Sequential Mutations in a Minibinder against the Growth Inhibitor PemK

The target was the growth inhibitor PemK from Mycobacteriaceae.

Target sequence: MALKTIQYRGVYQVLDTDLRLHPHPDDRNQKDTNKKRYFVVLSNREVCYSDDWKYVVGCPTSTDDDQATEYCVHAPKGAGNLPQDCWIRVPAVQPLDKSVLHKGQYCGELKGDPRERLEEAIVDMIGLLT

Starting binder sequence: GIDELIDILVEAALKMEEPTDEEKKKIAELIKKLSPEELKEVIYEANKRTFEENLKEDGDYSEEEKEEMLKEQSFNTNVGYYLDAAEEYEESQ

A model of the two together, with the target as the first chain:
Amino acid sequence: MALKTIQYRGVYQVLDTDLRLHPHPDDRNQKDTNKKRYFVVLSNREVCYSDDWKYVVGCPTSTDDDQATEYCVHAPKGAGNLPQDCWIRVPAVQPLDKSVLHKGQYCGELKGDPRERLEEAIVDMIGLLT
Amino acid sequence: GIDELIDILVEAALKMEEPTDEEKKKIAELIKKLSPEELKEVIYEANKRTFEENLKEDGDYSEEEKEEMLKEQSFNTNVGYYLDAAEEYEESQ
Repeated sequence: MALKTIQYRGVYQVLDTDLRLHPHPDDRNQKDTNKKRYFVVLSNREVCYSDDWKYVVGCPTSTDDDQATEYCVHAPKGAGNLPQDCWIRVPAVQPLDKSVLHKGQYCGELKGDPRERLEEAIVDMIGLLT
Repeated sequence: GIDELIDILVEAALKMEEPTDEEKKKIAELIKKLSPEELKEVIYEANKRTFEENLKEDGDYSEEEKEEMLKEQSFNTNVGYYLDAAEEYEESQ
């Protein structure tokens, strides 16, 4: 059986319980209604494709507009094969074990404008703009 | 059989949960009964069914949108994870 690699700028559906999420105070029931969530991979190609790296870095999404804070990036329906509009939560950028993505569902590659805005937002948020 | 293994893999892939040792053992036992050609058929059919089921769950897509999504997919789903987990389990026994 051929091993599946983690896709560069891949969008994956994963379980909420596998993520580190910071719920909004008014959204205490949201975890119960969103057992699965999308995660967008930010690691470079070498980290994604090599078995030497056990983790990637990326951002979870949210469909809740109340969760759309500064640096969050709008991803329209169809971006990365997303089934509905959502916000890529750059402030929630986190490492994730590749096994979480492997047991999850690959949806598609994030491309075009949402991808460019995401890359700019992460660079800005982590302090790499000079 | 083939059909039983396909059903098990599709269910696991759609749930996205870490497989139990019992599930890993069952998958491994069923794989042992298959030829390499039969295993390729299982992998193809399980991936195809998992992908199709995910499209049904993912909302209201037009026929054109679904067709484009199918063109961009190689039916590469998380089914492989469950096959690999079962193989790793058997190697550890």

All structures and outcomes reported here are computational predictions; none was measured.

1. The first trial introduced Y61D in a loop of the binder. In the Y61D variant, the binder's predicted hold on the target was unchanged, and the starting design remained the baseline. The mutation exchanged a large aromatic side chain for a small, negatively charged one. Neither Tyr61 nor Asp61 could be placed reliably against the target, because the binder was not modelled with confidence in either form. The contacts therefore gave no explanation, and the trial said little about what position 61 requires.

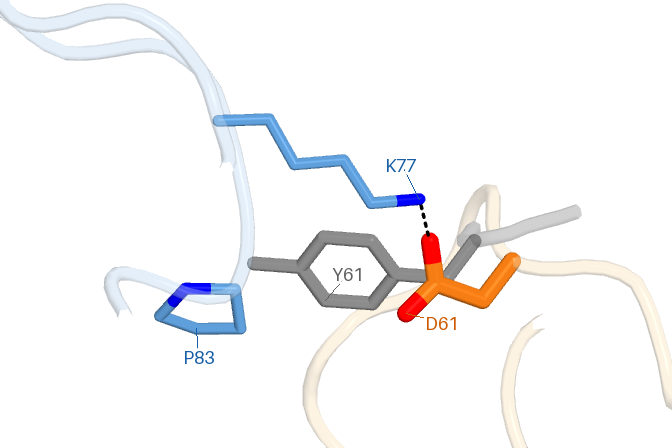
Close-up of Y61D, with the old binder laid onto the new pose: the old side chain is gray, the new one orange, and target residues Lys77 and Pro83 are blue. In every panel, a dashed line is a polar contact in that particular model; some don't hold up in repeat predictions, and the text doesn't count them.

2. The second trial introduced N76Y, in the loop before the binder's last helix. Within the binder, the N76Y mutation was not predicted to alter affinity for the target, and the baseline was kept. A compact polar side chain had been replaced by a bulky aromatic one. As in the previous trial, neither version was docked reliably, so no contact of Asn76 or Tyr76 could be trusted and the result remained unexplained.

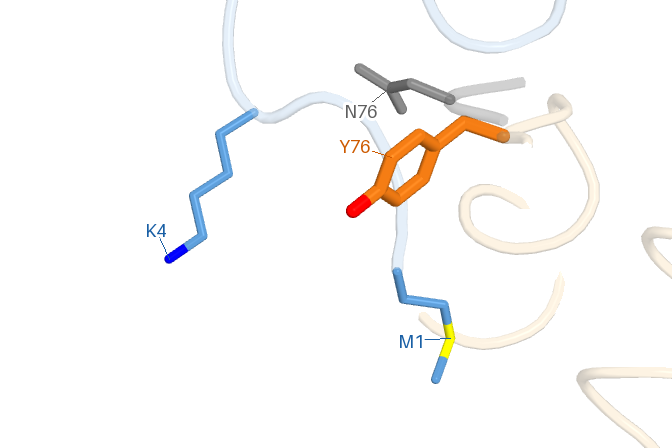
Close-up of N76Y, with target residues Met1 and Lys4 drawn.

3. The third trial introduced F75D, in the same binder loop. The binder with F75D was predicted to be a far stronger hit than the baseline, and it became the new baseline. The binder was now placed with confidence, yet Asp75 itself made no lasting contact with the target. The gain could not be assigned to a new bond at this position. A plausible inference is that a charged side chain suits an exposed loop better than a greasy phenylalanine does.

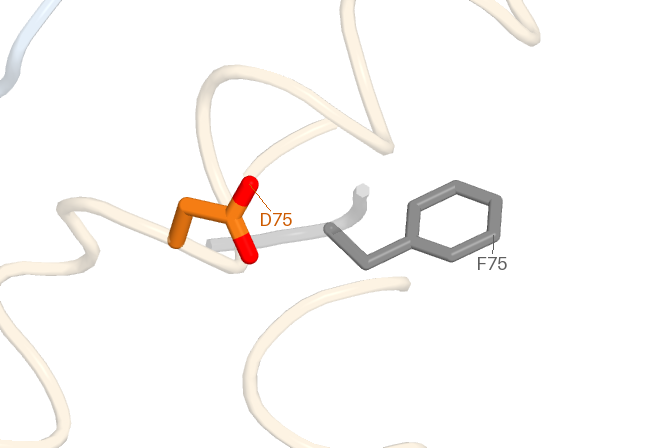
Close-up of F75D, with the old binder laid onto the new pose and no target residue close enough to be drawn.

4. The fourth trial introduced N76P, beside the newly acquired Asp75. In silico, the N76P variant's affinity declined relative to the baseline, which was retained. In the baseline, the binder's Asn76 hydrogen-bonded to target Gln7 and lay against Gln7 and Tyr106. Pro76 lost these contacts, although its backbone formed a hydrogen bond to target Gln105. Elsewhere, the binder's Asn54 gained a hydrogen bond to Gln105 while Gln73 lost one. The decline probably reflected the loss of asparagine's polar side chain, which proline cannot replace.

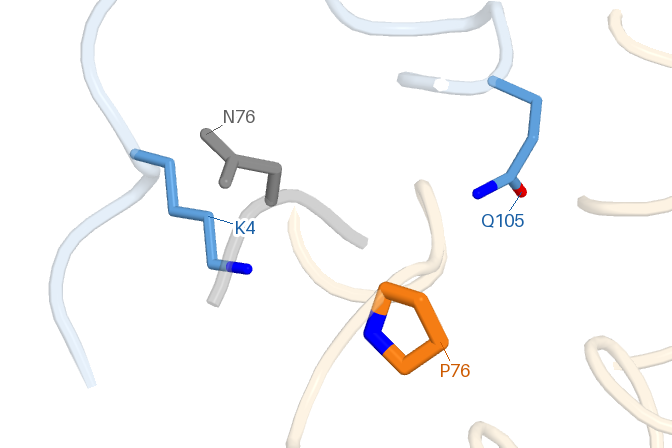
Close-up of N76P, with the old binder laid onto the new pose and target residues Lys4 and Gln105 drawn.

5. The fifth trial introduced Q73Y, in the binder's fourth helix. In the Q73Y variant, the binder's predicted hold on the target was unchanged, so the baseline stood. Gln73 had hydrogen-bonded to target Gln105 and to the backbone of Tyr106, and had also packed against Tyr106. Tyr73 kept the bond to Gln105 and packed against that residue instead. Tyrosine combines a polar hydroxyl with an aromatic ring, which may be why the exchange of contacts came out even.

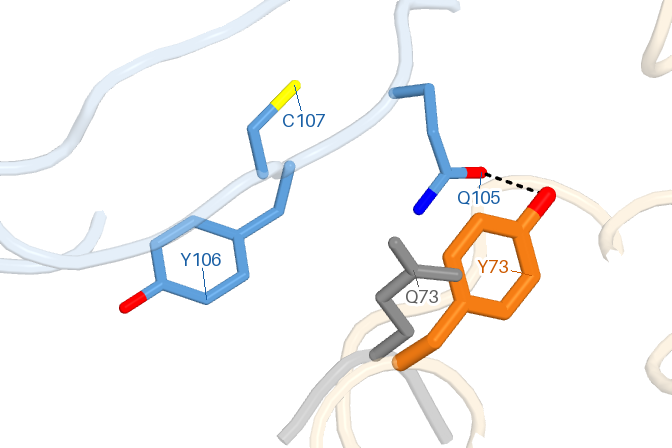
Close-up of Q73Y, with target residues Gln105, Tyr106 and Cys107 drawn.

6. The sixth trial introduced Y81D, in the binder's fifth helix. Within the binder, the Y81D mutation was predicted to decrease affinity for the target greatly, and it was not carried forward. Tyr81 had lain against target residues Leu3, His102 and Lys103. With Asp81, the binder could no longer be placed confidently. Aspartate is small and charged, and it probably could not replace the broad packing surface of the tyrosine ring.

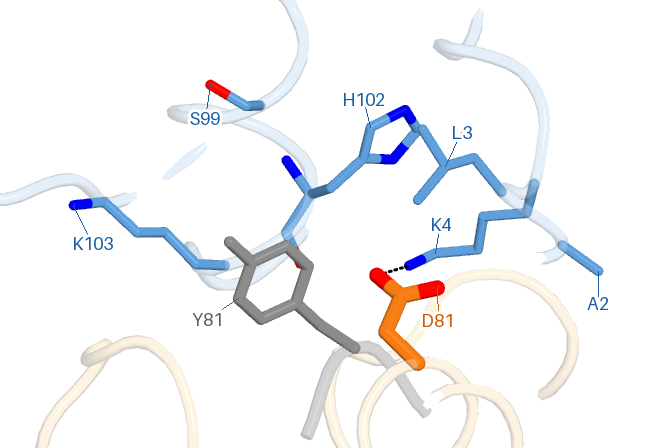
Close-up of Y81D, with target residues Ala2, Leu3, Lys4, Ser99, His102 and Lys103 drawn.

7. The seventh trial introduced T77F, in the loop leading into the fifth helix. The binder with T77F was predicted to be a comparable hit to the baseline, which was kept. Thr77 had made no lasting contact, whereas Phe77 packed against target Gln105. At the same time, the binder's Gln73 lost its hydrogen bond to that same glutamine. The new packing may have been offset by the lost polar contact.

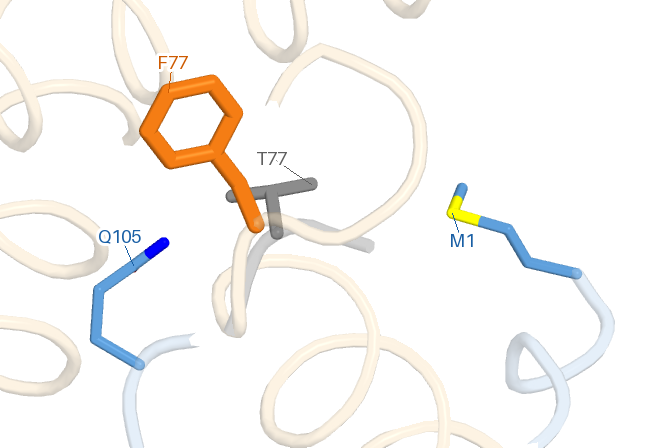
Close-up of T77F, with target residues Met1 and Gln105 drawn.

8. The eighth trial introduced T50S, in the binder's third helix. In silico, the T50S variant's affinity improved over the baseline, and the mutation was carried forward with F75D. Serine keeps threonine's hydroxyl but lacks its methyl group. Both side chains only grazed target Gln105, while the binder's Gln73 gained packing against that residue. The smaller side chain may have eased the fit around Gln105, though the contacts of position 50 itself did not account for the gain.

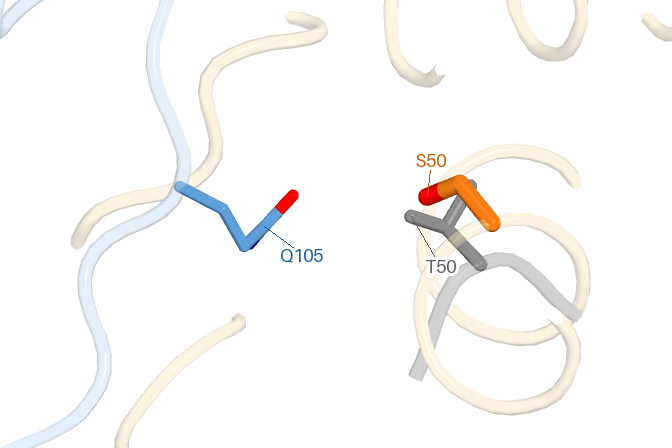
Close-up of T50S, with target residue Gln105 drawn.

9. The ninth trial introduced L83P, in the binder's fifth helix. In the L83P variant, the binder's predicted hold on the target was far weaker, and the baseline was retained. Leu83 had made no lasting target contact, so no direct interaction was there to be lost. With Pro83 the binder was no longer placed with confidence. Proline fits poorly within a helix, and the likeliest inference is that it disturbed the segment that also carries Tyr81.

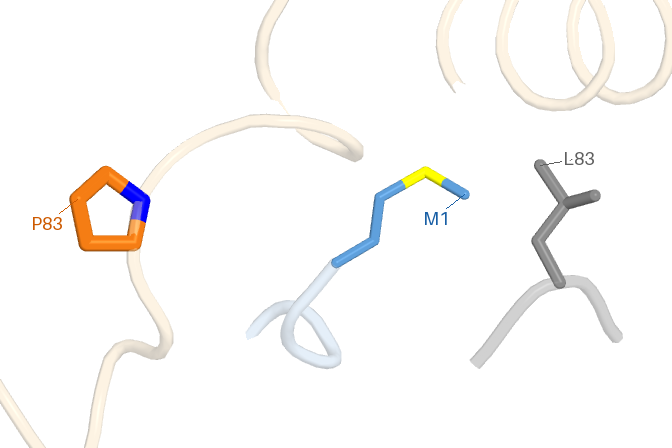
Close-up of L83P, with the variant laid onto the earlier design's pose and target residue Met1 drawn.

10. The tenth trial introduced N47D, in the binder's third helix. Within the binder, the N47D mutation was predicted to decrease affinity for the target, and it was not kept. The side chains are similar in size, but aspartate adds a negative charge. Neither touched the target steadily. Contacts were lost elsewhere in the binder: the hydrogen bond from Tyr61 to the backbone of target Leu82, the packing of Glu72 on Tyr106, and the hydrogen bond from Gln73 to Gln105. How position 47 caused these losses was not evident.

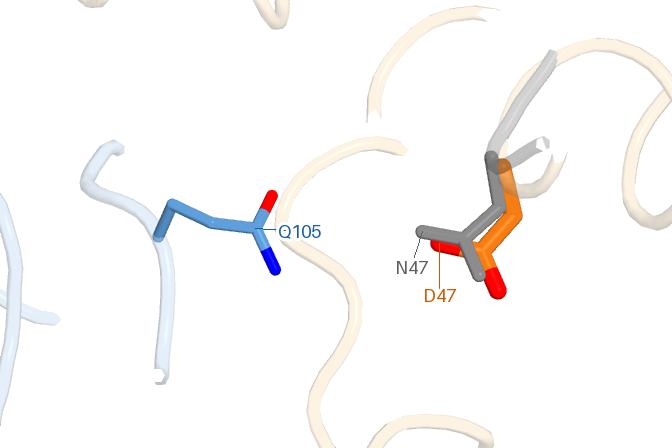
Close-up of N47D, with target residue Gln105 drawn.

11. The eleventh trial introduced L83H, a second mutation at position 83. The binder with L83H was predicted to be a weaker hit than the baseline, which stood. Neither Leu83 nor His83 made a lasting contact with the target. Elsewhere, the binder's Glu72 lost its packing on target Tyr106, and Gln73 lost its packing on Gln105. Histidine is more polar than leucine, so a preference for a greasy side chain here is possible, but the direct contacts did not show one.

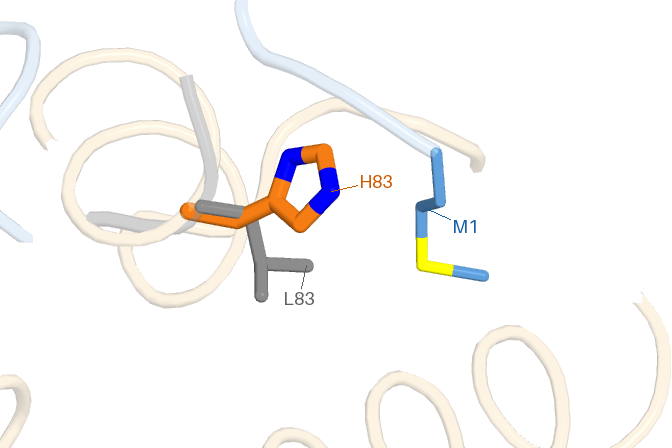
Close-up of L83H, with target residue Met1 drawn.

12. The twelfth trial introduced I8L, in the binder's first helix. In silico, the I8L variant's affinity was on par with the baseline, which was kept. Isoleucine and leucine are hydrophobic and equal in size, and neither reached the target steadily. Packing of the binder's Tyr61 on target Pro83 and of Glu72 on Tyr106 disappeared, without a predicted penalty. So conservative an exchange away from the target would be expected to matter little.

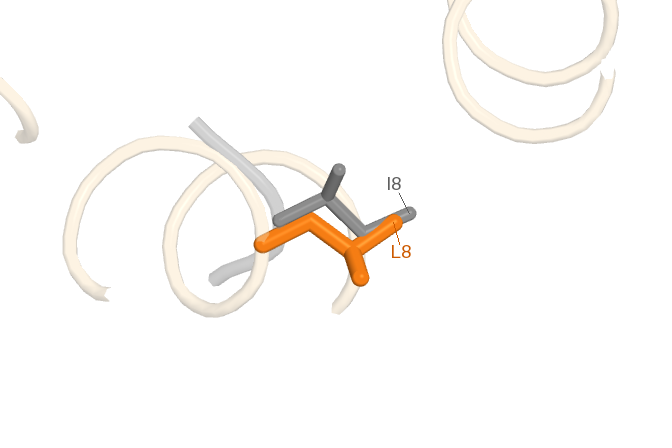
Close-up of I8L, with no target residue close enough to be drawn.

13. The thirteenth trial introduced E87A, near the end of the binder's fifth helix. In the E87A variant, the binder's predicted hold on the target was weaker, and the baseline was retained. The side chain of Glu87 had hydrogen-bonded to the backbone of target Met1; Ala87 had no polar group with which to do so. The binder's Gln73 gained a hydrogen bond to the backbone of Cys107 but lost its packing on Gln105, and Tyr61 and Glu72 lost theirs on Pro83 and Tyr106. Loss of the Met1 bond probably contributed to the decline.

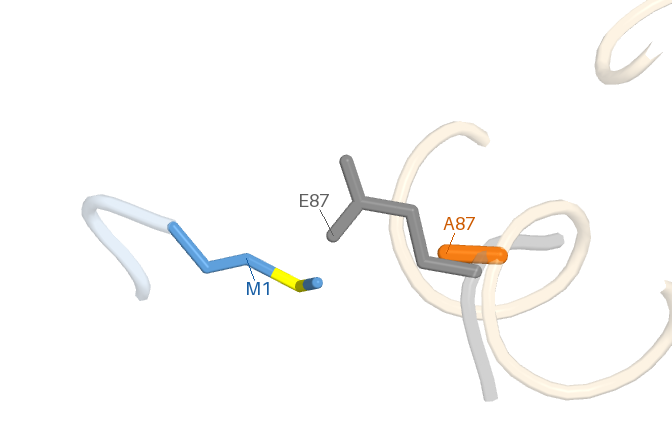
Close-up of E87A, with target residue Met1 drawn.

14. The fourteenth trial introduced D84F, also in the fifth helix. Within the binder, the D84F mutation was not predicted to alter affinity for the target, and the baseline stood. Asp84 had packed on target Met1 and Ala2 and hydrogen-bonded to the backbone of Leu3. Phe84 packed on Leu3 alone. The binder's Asp75 and Asn76 gained packing on Lys4, whereas Glu72 lost contact with Tyr106 and Gln73 with Gln105. Hydrophobic packing on Leu3 may have partly made up for the lost polar contact.

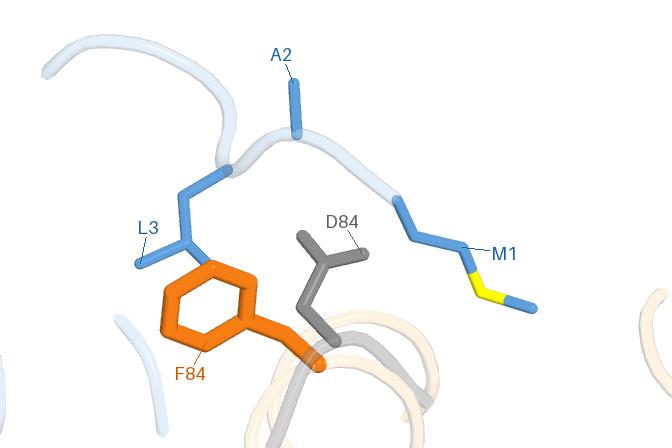
Close-up of D84F, with target residues Met1, Ala2 and Leu3 drawn.

15. The fifteenth trial introduced Y81M, returning to position 81. The binder with Y81M was predicted to be a weaker hit than the baseline, and the mutation was dropped. Tyr81 had packed on target Leu3, His102 and Lys103; Met81 retained only Lys103. The backbone hydrogen bond from the binder's Met16 to Lys103 was also lost, as was the packing of Glu72 on Tyr106. Methionine is hydrophobic but lacks an aromatic ring, which probably left it a poorer partner for this patch.

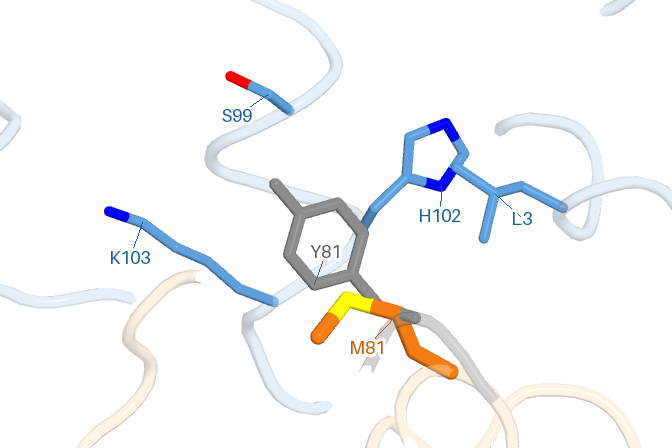
Close-up of Y81M, with target residues Leu3, Ser99, His102 and Lys103 drawn.

16. The sixteenth trial introduced G80L, in the fifth helix beside Tyr81. In silico, the G80L variant's affinity improved greatly over the baseline, and it became the new baseline. Gly80 had only grazed target Leu3, and Leu80 did little more, brushing Met1 and Leu3. Elsewhere in the binder, Leu39 gained packing on Met1, Phe51 on Gln105 and Tyr81 on Ser99, while Glu72 lost contact with Tyr106 and Gln73 with Gln105. Leucine favors a helix more than glycine does, so a steadier helix may have helped.

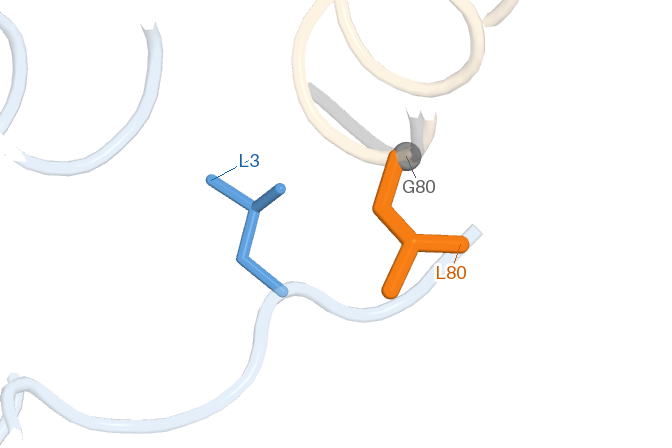
Close-up of G80L, with target residue Leu3 drawn.

17. The seventeenth trial introduced E87P, again at position 87. In the E87P variant, the binder's predicted hold on the target was weaker, and the mutation was not carried forward. As with alanine, the hydrogen bond from Glu87 to the backbone of target Met1 was lost, and Pro87 made no lasting contact. The binder's Tyr61 gained packing on Lys77, but Phe51 and Tyr81 lost theirs on Gln105 and Ser99. The shared loss of the Met1 bond plausibly contributed to both declines at this position.

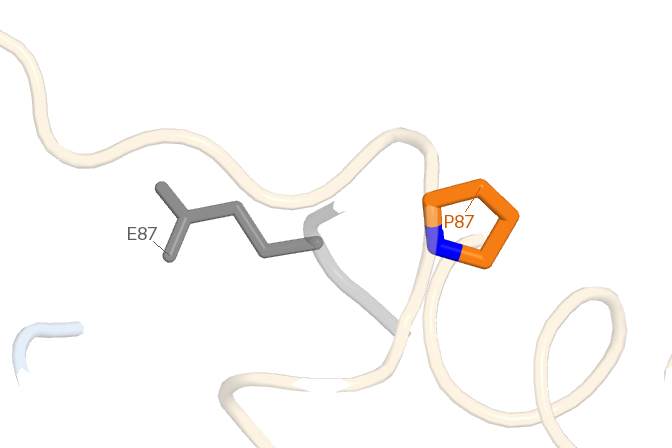
Close-up of E87P, with the old binder laid onto the new pose and no target residue close enough to be drawn.

The best design overall was the baseline from the sixteenth trial, which combined F75D, T50S and G80L. It was predicted to be a far stronger hit than the starting design, with a confidently modelled interface.

Final binder sequence: GIDELIDILVEAALKMEEPTDEEKKKIAELIKKLSPEELKEVIYEANKRSFEENLKEDGDYSEEEKEEMLKEQSDNTNVLYYLDAAEEYEESQ

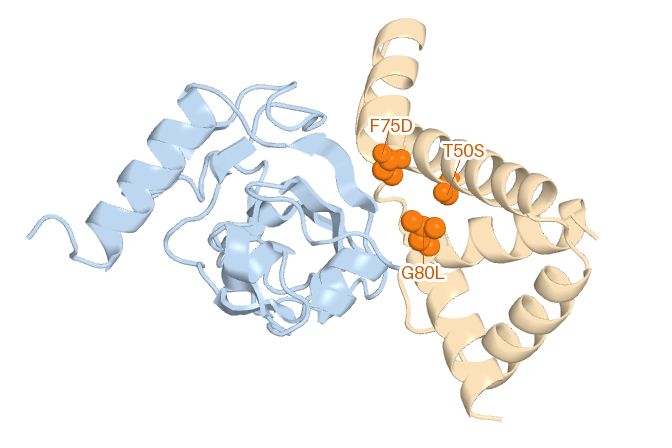
The whole final complex, with the target pale blue, the binder pale orange, and the side chains that differ from the start shown as orange spheres.

For this target, the predictions favored a binder whose fifth helix lies against the start of the PemK chain and the stretch around His102 and Lys103. Position 81 called for a large aromatic side chain: tyrosine packed on Leu3, Ser99, His102 and Lys103 in the final model, while methionine was predicted to be worse and aspartate far worse. Position 87 favored glutamate, which can reach the backbone of Met1; alanine and proline both lost that bond. Leucine was preferred at position 83, where it packed on Met1 in the final model, and proline was especially unfavorable. Leucine at position 80 was strongly favored over glycine, despite its slight direct contact.

Around Gln7, Gln105 and Tyr106, the predictions favored compact or polar side chains. Asn76 bonded to Gln7 and was preferred to proline; its comparison with tyrosine came before the binder could be placed reliably. Serine was favored at position 50, and aspartate at position 75 was strongly favored over phenylalanine, though neither owed its gain to an evident new bond of its own. Position 73 accepted either glutamine or tyrosine.

In the final model, the binder's Met16 also packed across Gln13, Val14, Leu15, Lys36, Gly104 and Gln105, while Asn54 and Asp58 supplied hydrogen bonds to the strands. These three positions were never varied, so their importance is inferred from contacts alone. The predictions advised against proline at the tested positions in the fifth helix and the loop before it, against losing the aromatic ring at position 81, and against adding a negative charge at position 47. They also showed that an added contact, such as that of Phe77, need not bring a gain.